The starting design was an antibody Fv set against the helices of non-specific lipid-transfer protein 2 from kiwifruit (Actinidia deliciosa). All structures and outcomes here were computed, not measured.

Target sequence: TVSCGQVDTALTPCLTYLTKGGTPSTQCCSGVRSLKSMTGTKVPDRQAACNCLKQAAARYQGIKDAAAALSQKCGVQLSVPISRSTDCSKIS

Starting design: VH: QVQLVQSGAEVKKPGSSVKVSCKASGYTFNDHFIHWVRQAPGQGLEWMGEILPVDGSTDYNQRFKGRVTITADESTSTAYMELSSLRSEDTAVYYCARELGFIVLALDIWGQGTLVTVSS VL: DIVMTQTPLSLSVTPGQPASISCRSSQSLLLSNGNNSLHWYLQKPGQSPQLLIYEVSNRASGVPDRFSGSGSGTDFTLKISRVEAEDVGVYYCMQSLELPYTFGQGTKLEIK

Structure prediction before any mutation:
């Protein structure tokens, strides 16, 4: 299954965008595409990624807004929400 | 490849200050927290504080009572730790370390360490 | 501050034999998602610390599979299935659940 190290590697290039806003870098959007790829086929992988992103959201208050805006700005449809309140066991 | 290179050893007198530099290469400096950890001779590791270079936000171990100031210069990819009002018990090796990411909060890359000796 | 307690503080091991190091935290390191914010480092003689294992059981890049970690909540264990000469040094656990990050006292591993 997907590890938080893999999710972190994919999305760390987005940290500048997540903290300051603006336009996600090319590396950030490549990371978002990687996240979609690693979560696109199996429920356990989507649930694992969900839990990792929930862990990050506990530290960074803007991560919820970042997930919604980030997919739009990178042109990538993500099926994994980022939220402190998401029940990751219910992700299908 | 990914590395943190610190400034050289220093000998200081009690009451003075020291500023240690930590130059990052091989990764995007702004995207990772930088932490400072020290190790007194023959002793364990003690966390001193952190900085997120992109916005300059810091947090410090209250044990140091405001004697520690951590800064970052994005243009040179360099973090700095300044310790003031030095005492003999501040003799230690000072490390900078990179946080792996913003999800996994482990310190995955460490500088080589900077020995600071405080003696009269 | 979360207090991290390691046992033993010193360990002398015959090459090829297993080693086990315990780390106990003064409060649970369990996150709401089931992960624990507990990491292991090795400081080889004369070197800076290096990350061995993050979040209990995940080996860092380049770390041999003879290293493994386990545990949850307040009790964690690092195991070396067969100790080699290159494994000598001081092992530290660290919590990153809350600031300040805190380390165990260290466990010195020697070859006898």
């Amino acid at each position: 299954t997907v590890s938080c190290g893999q999710v972190d590697t994919a999305l760390t290039p987005c940290l500048t965008y997540l903290t300051k806003g603006g336009t996600p870098s090319t590396q950030c959007c490549s990371g978002v595409r990687s996240l979609k790829s690693m979560t696109g086929t199996k429920v356990p992988d989507r649930q694992a990624a969900c839990n990792c992103l929930k862990q990050a959201a506990a530290r960074y208050q803007g991560i919820k807004d970042a997930a919604a805006a980030l997919s739009q700005k990178c042109g990538v449809q993500l099926s994994v929400p980022i939220s402190r309140s998401t029940d990751c066991s219910k992700i299908s | 490849q990914v590395q943190l290179v610190q400034s050289g050893a220093e000998v200081k007198k009690p009451g003075s200050s020291v500023k240690v530099s930590c130059k990052a290469s091989g990764y995007t400096f702004n995207d990772h927290f930088i932490h400072w950890v020290r190790q007194a001779p023959g002793q364990g590791l003690e966390w001193m504080g952190e900085i997120l270079p992109v916005d300059g936000s810091t947090d410090y171990n209250q044990r140091f009572k405001g004697r520690v100031t951590i800064t970052a210069d994005e243009s040179t990819s360099t973090a700095y730790m300044e310790l003031s009002s030095l005492r003999s018990e501040d003799t230690a090796v000072y490390y900078c370390a990179r946080e792996l990411g913003f999800i996994v909060l482990a310190l995955d890359i460490w500088g080589q360490g900077t020995l600071v000796t405080v003696s009269s | 501050d979360i207090v991290m307690t390691q046992t033993p503080l010193s360990l002398s091991v015959t090459p090829g034999q297993p080693a086990s190091i315990s780390c106990r935290s003064s409060q649970s390191l369990l996150l709401s998602n089931g992960n624990n914010s507990l990491h292991w480092y090795l400081q080889k003689p004369g070197q800076s610390p290096q990350l061995l294992i993050y979040e209990v059981s995940n080996r860092a890049s380049g770390v041999p599979d003879r290293f493994s970690g386990s545990g949850s909540g307040t009790d964690f264990t690092l195991k070396i299935s067969r100790v080699e000469a290159e494994d000598v040094g001081v092992y530290y656990c660290m919590q990153s659940l809350e600031l300040p990050y805190t380390f165990g006292q260290g466990t010195k591993l020697e070859i006898k």

Binder residues carry H: (heavy) or L: (light) and are numbered sequentially along each chain; target residues have no prefix.

CDR-H3 sat at the center, with the backbone of H:F102, H:I103 and H:V104 hydrogen-bonded to D8. H:E50 and H:E99 formed salt bridges with R59. CDR-H1 and CDR-H2 covered the stretch from T12 to K20, while the light chain gathered around Q55.

Trial 1 was H:D55->I/H:F102->I/L:S32->I. The H:F102 ring had lain against L11, T12, L15, L18, A56, Y60 and I63; the other two residues had no stable contacts. The edits were predicted to leave complex formation unaffected and were dropped. H:I102 kept the D8 bond but packed only against L15, A56 and Y60. L:I32 reached K54 and Q55, possibly compensating.

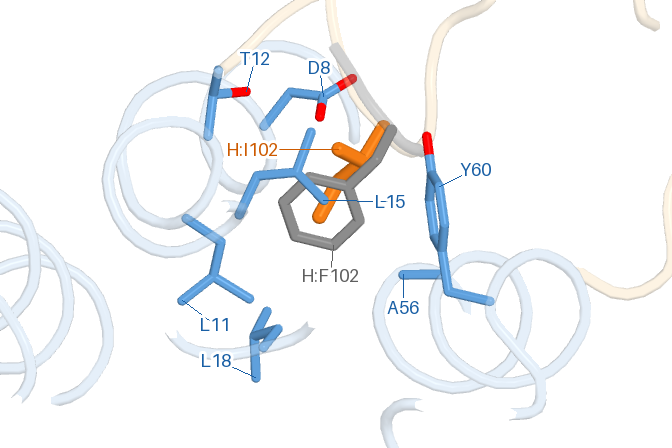
H:F102->I beside D8, L15 and Y60, with the old side chain gray, the new one orange and target residues blue. Here and below, any dashes link polar atoms that lie close in one sampled model; some don't hold up in repeat predictions, and the text doesn't count them.

Trial 2, H:E99->Q/H:F102->I/L:S32->I, repeated two of those edits and neutralized one partner of R59. On the prediction, I called it neutral for binding, and the start remained the working design. H:Q99 found no lasting partner, H:I102 packed only against L15, and L:I32 met A58. A new H:I103 backbone bond to R59 may have offset the losses.

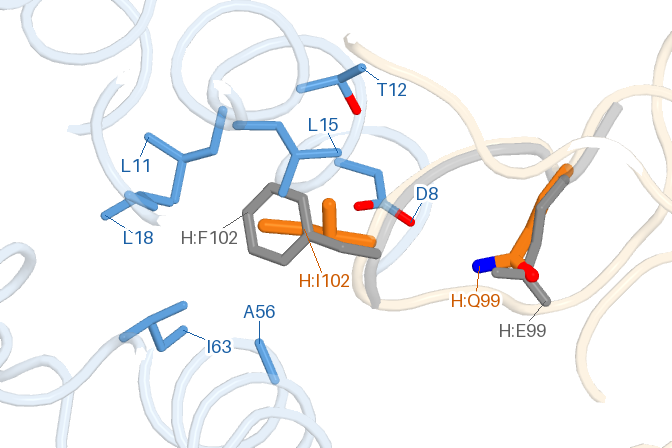
H:F102->I and H:E99->Q, with target residues including D8, L11 and L15.

Trial 3 was H:V54->P/H:F102->I/H:V104->I. Besides the ring, it replaced H:V54, which had touched T16, T19 and K20, and H:V104, which had touched C4. The computed binding call was a gain, and all three edits entered the working design. H:P54 kept T16 and a backbone bond to K20, and H:I104 kept C4. H:I102 packed against L11 and L15 and bonded backbone to backbone with A57, while H:L52 gained L15 and T19. Proline may have stiffened CDR-H2 usefully, but no edit was isolated.

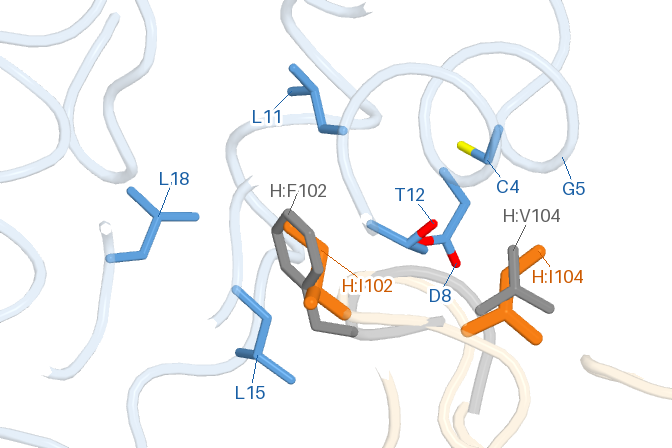
H:F102->I and H:V104->I near C4, D8, L11 and L15.

Trial 4, H:D55->H/H:E99->Q, replaced an aspartate now resting on K20 and a glutamate paired with R59. Relative to the working design, it was predicted to bind worse and was set aside. H:H55 only grazed T19. H:Q99 hydrogen-bonded to Y60, but H:E50 also let go of R59. Losing both salt bridges was a plausible cause.

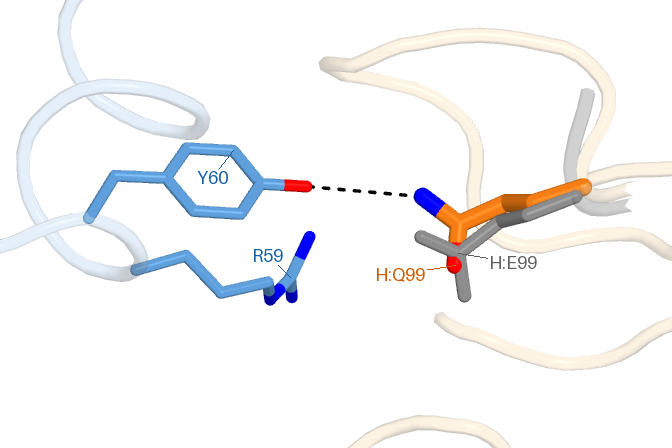
H:E99->Q beside R59 and Y60.

Trial 5 was H:L52->I/H:D55->I. The leucine had touched L15 and T19, the aspartate K20. Its modelled binding was judged better than the working design's, and both edits were kept. H:I52 retained T19, and H:I55 covered T19 and K20. A nonpolar side chain may have suited the threonine methyl and the lysine's carbon chain, although H:I55 had brought no net gain in trial 1's different setting.

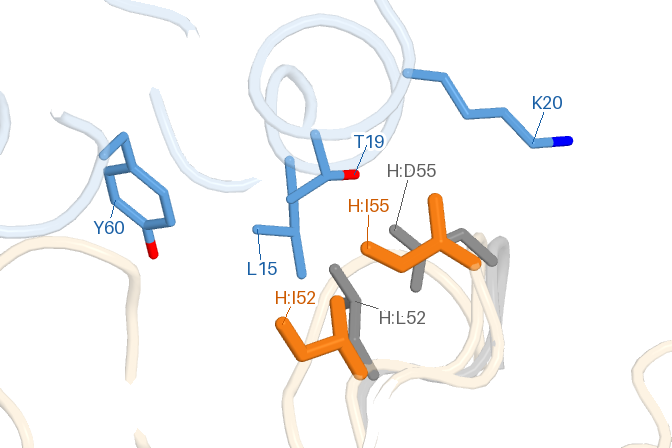
H:L52->I and H:D55->I with L15, T19, K20 and Y60.

Trial 6 was H:F33->Y/H:E50->W/H:I103->K. H:F33 had touched L15, R59 and Y60, H:E50 had paired with R59, and H:I103 had nestled among C4, V7, D8, C52, Q55 and A56. The edits were predicted to strongly disfavor complex formation and were rejected. No reliable pose emerged. Putting charge into a largely nonpolar site and removing a salt bridge were both likely costs.

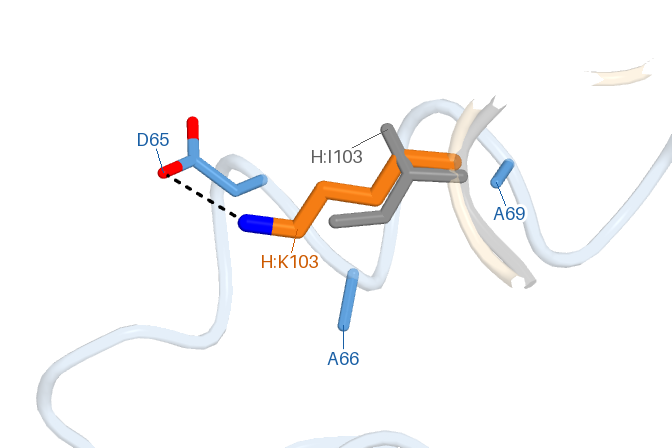
H:I103->K near D65, A66 and A69, with the old binder overlaid on the new pose.

Trial 7 was H:N30->D/H:P54->N/H:I102->D. H:N30 had brushed L15 and T16, H:P54 had rested on T16, and H:I102 on L11, L15 and Y60. I called it a heavy loser for predicted binding and it went no further. The binder could not be placed with confidence. A carboxylate among nonpolar residues, close to the acidic D8, was my main suspect.

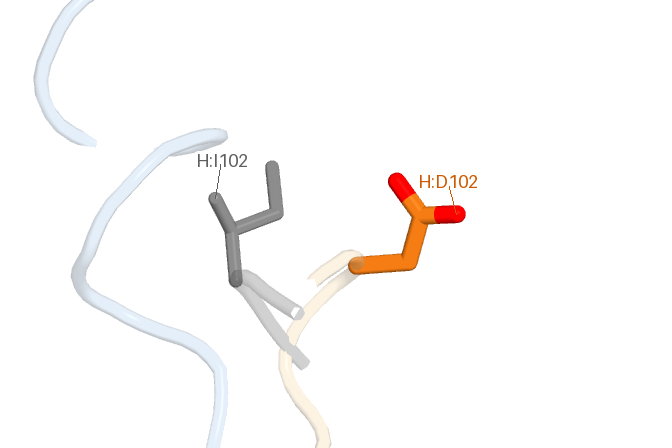
H:I102->D with the old binder overlaid on the new pose and no target residue near enough to draw.

Trial 8 was H:H32->F/H:I103->Y/L:N33->W. H:H32 had touched T12, H:I103 had filled the site by V7 and C52, and L:N33 had hydrogen-bonded to N51 and Q55. The computed binding call was a large loss, so nothing was kept. The pose was uncertain; three bulkier side chains may have crowded a close fit.

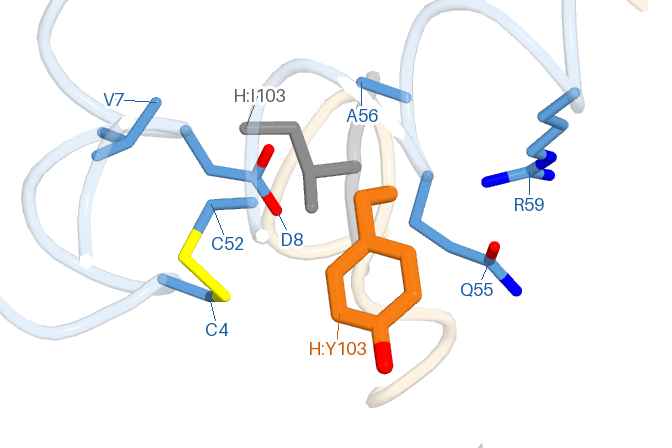
H:I103->Y among C4, V7, C52, Q55 and A56.

Trial 9, H:I102->N/L:N33->S, changed the isoleucine on L11, L15 and Y60 and the asparagine bonded to N51 and Q55. Relative to the working design, which stayed, it was expected to bind far worse. Again there was no trustworthy pose. Together with trial 7, this suggested that even an uncharged polar residue was a poor substitute for H:I102.

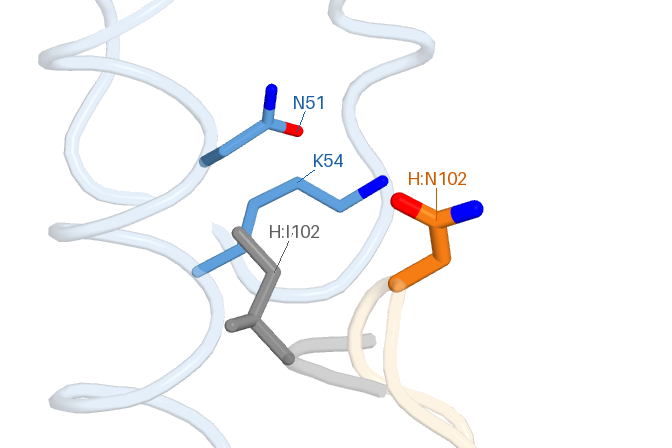
H:I102->N near N51 and K54, with the old binder overlaid on the new pose.

Trial 10 was H:F33->L/H:P54->V/H:I104->V. It replaced the ring on L15, R59 and Y60 and restored the starting valines beside T16 and C4. Its modelled binding was judged worse, and it was dropped. The valines preserved their positions' contacts, but H:L33 only skimmed its neighbors and the H:E50 salt bridge disappeared. Either that loss or a looser CDR-H2 could have contributed.

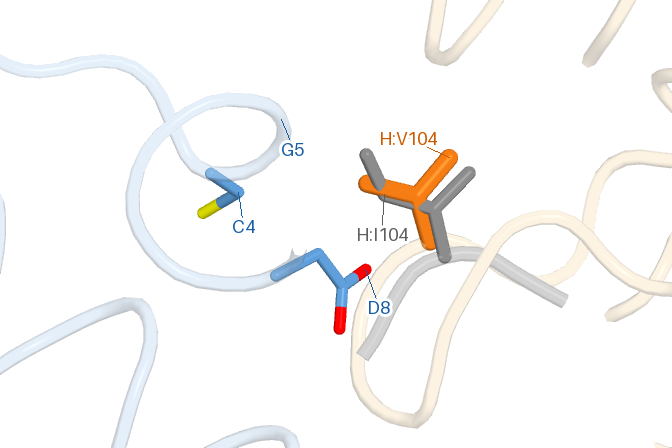
H:I104->V beside C4, G5 and D8.

Trial 11, H:F33->L/H:E99->Q/L:Y101->F, altered three neighbors of R59: a packed ring, a salt-bridge partner and a tyrosine in marginal contact. The edits were predicted to favor complex formation slightly and were carried forward. H:L33 packed against L15, H:Q99 hydrogen-bonded to Y60, and L:F101 made no stable contact. Unlike in trials 4 and 10, H:E50 held on to R59, which perhaps explained why the same heavy-chain edits fared better here.

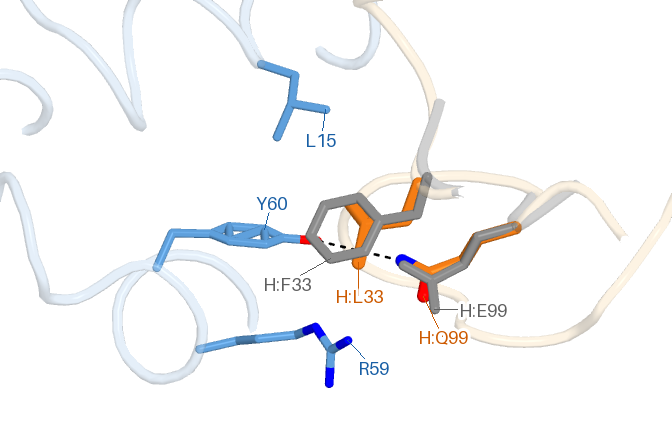
H:F33->L and H:E99->Q with L15, R59 and Y60.

Trial 12, H:I55->D/H:I102->F/H:I104->V, restored three starting residues. H:I55 had covered T19 and K20, H:I102 had touched L11, L15 and Y60, and the H:I104 backbone had bonded to D8. I called it neutral for predicted binding, and the isoleucines stayed. H:F102 regained its broad footprint and H:V104 met C4, while H:D55 hardly reached T19 or K20. These changes may have cancelled out.

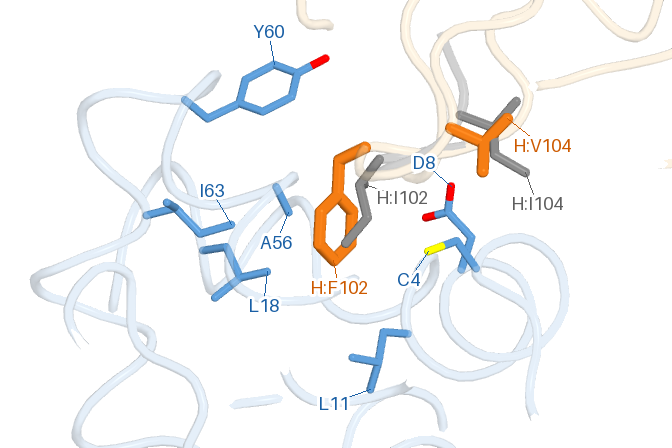
H:I102->F and H:I104->V near C4, D8, L18 and Y60.

Trial 13 was H:N30->Y/H:D31->Y/H:I55->N. H:N30 had skirted L15 and T16, H:D31 had lain on T12 and P13, and H:I55 on T19 and K20. The computed binding call was no change, and the edits were not adopted. The tyrosines merely reproduced the old contacts. H:N55 touched K20 and bonded to the T19 backbone, suggesting that a polar residue could also serve there.

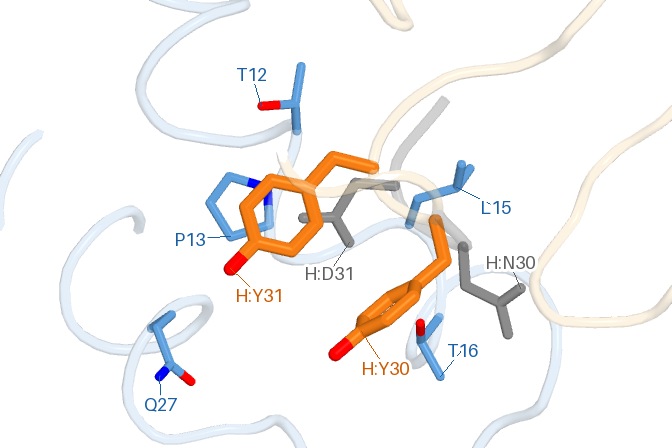
H:D31->Y and H:N30->Y near T12, P13, L15 and T16.

Trial 14 was H:D31->R/H:P54->V/H:I102->F. The aspartate had touched T12 and P13, the proline L15 and T16, and the isoleucine L11, L15 and Y60. Relative to the working design, it was predicted to bind far worse and was discarded. H:R31 added Q27 and H:F102 packed widely, but all contact with L15 from H:L33, H:V54 and H:F102 fell short of steady packing. That may have mattered, though the contacts did not fully explain so large a drop.

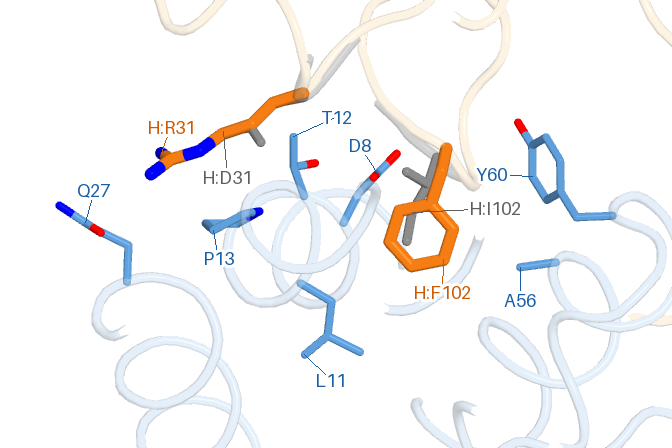
H:I102->F and H:D31->R with D8, T12, P13, Q27 and Y60.

Trial 15 was H:L100->K/L:S32->I/L:S37->G. The leucine had lightly touched D8 and T12, and neither serine had a steady partner. Its modelled binding was judged better, and all three edits were kept. H:K100 still only brushed D8 and T12, L:I32 grazed Q55, and L:G37 had no lasting contact. H:I104 gained packing against D8, while H:I103 lost C4. Positive charge near D8 may have helped, but no salt bridge appeared and the cause remained unclear.

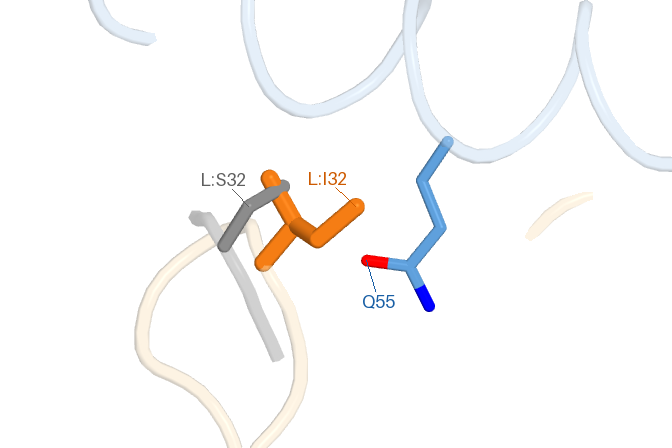
L:S32->I beside Q55.

Trial 16 was H:I104->A/H:L105->Q/L:N33->S. H:I104 had lain against D8, H:L105 against R59, and L:N33 against C4 and N51. The edits were expected to leave complex formation unaffected and were left out. H:A104 kept the backbone bond to D8, H:Q105 hydrogen-bonded to R59, and L:S33 shifted to Q55, perhaps replacing lost packing with polar contacts. Tolerance of L:S33 here pointed toward H:N102 as the trouble in trial 9.

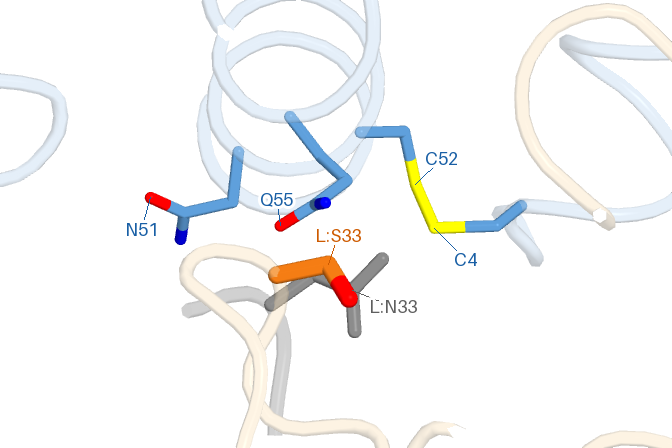
L:N33->S with C4, N51, C52 and Q55.

The best design overall came from trial 15. It had a confidently modelled interface and was predicted to bind far better than the start. It carried H:F33->L/H:L52->I/H:V54->P/H:D55->I/H:E99->Q/H:L100->K/H:F102->I/H:V104->I and L:S32->I/L:S37->G/L:Y101->F.

Final design: VH: QVQLVQSGAEVKKPGSSVKVSCKASGYTFNDHLIHWVRQAPGQGLEWMGEIIPPIGSTDYNQRFKGRVTITADESTSTAYMELSSLRSEDTAVYYCARQKGIIILALDIWGQGTLVTVSS VL: DIVMTQTPLSLSVTPGQPASISCRSSQSLLLINGNNGLHWYLQKPGQSPQLLIYEVSNRASGVPDRFSGSGSGTDFTLKISRVEAEDVGVYYCMQSLELPFTFGQGTKLEIK

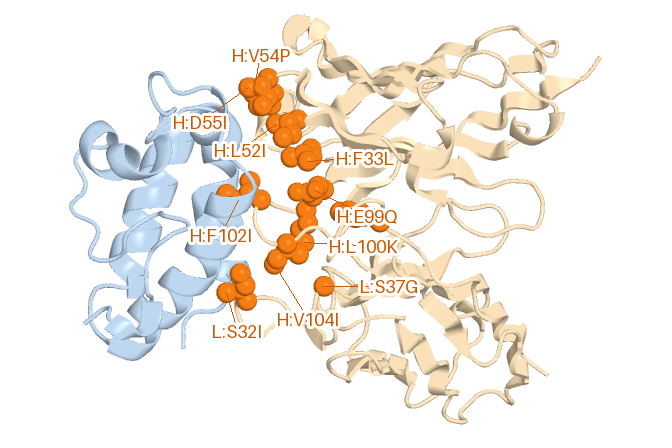
The final complex, with the target pale blue, the binder pale orange and side chains that differ from the start as orange spheres.

The predictions favored a CDR-H3 whose backbone gripped D8 at H:102 to H:104. They preferred a nonpolar side chain at H:102, either isoleucine or phenylalanine, against L11, L15 and Y60, and isoleucine at H:103 against V7, C52 and A56. H:104 was more forgiving. Every improvement retained the H:E50 salt bridge to R59, and with it in place H:99 could be a glutamine bonded to Y60. Along L15 to K20, the favored combination was H:P54 flanked by nonpolar H:I52 and H:I55.

The changes to avoid, all inferred from combined edits, were polar residues at H:102, charge or aromatic bulk at H:103, and anything that left R59 without an acidic partner. Arginine at H:31 and a return to valine at H:54 also appeared only in variants predicted to bind worse.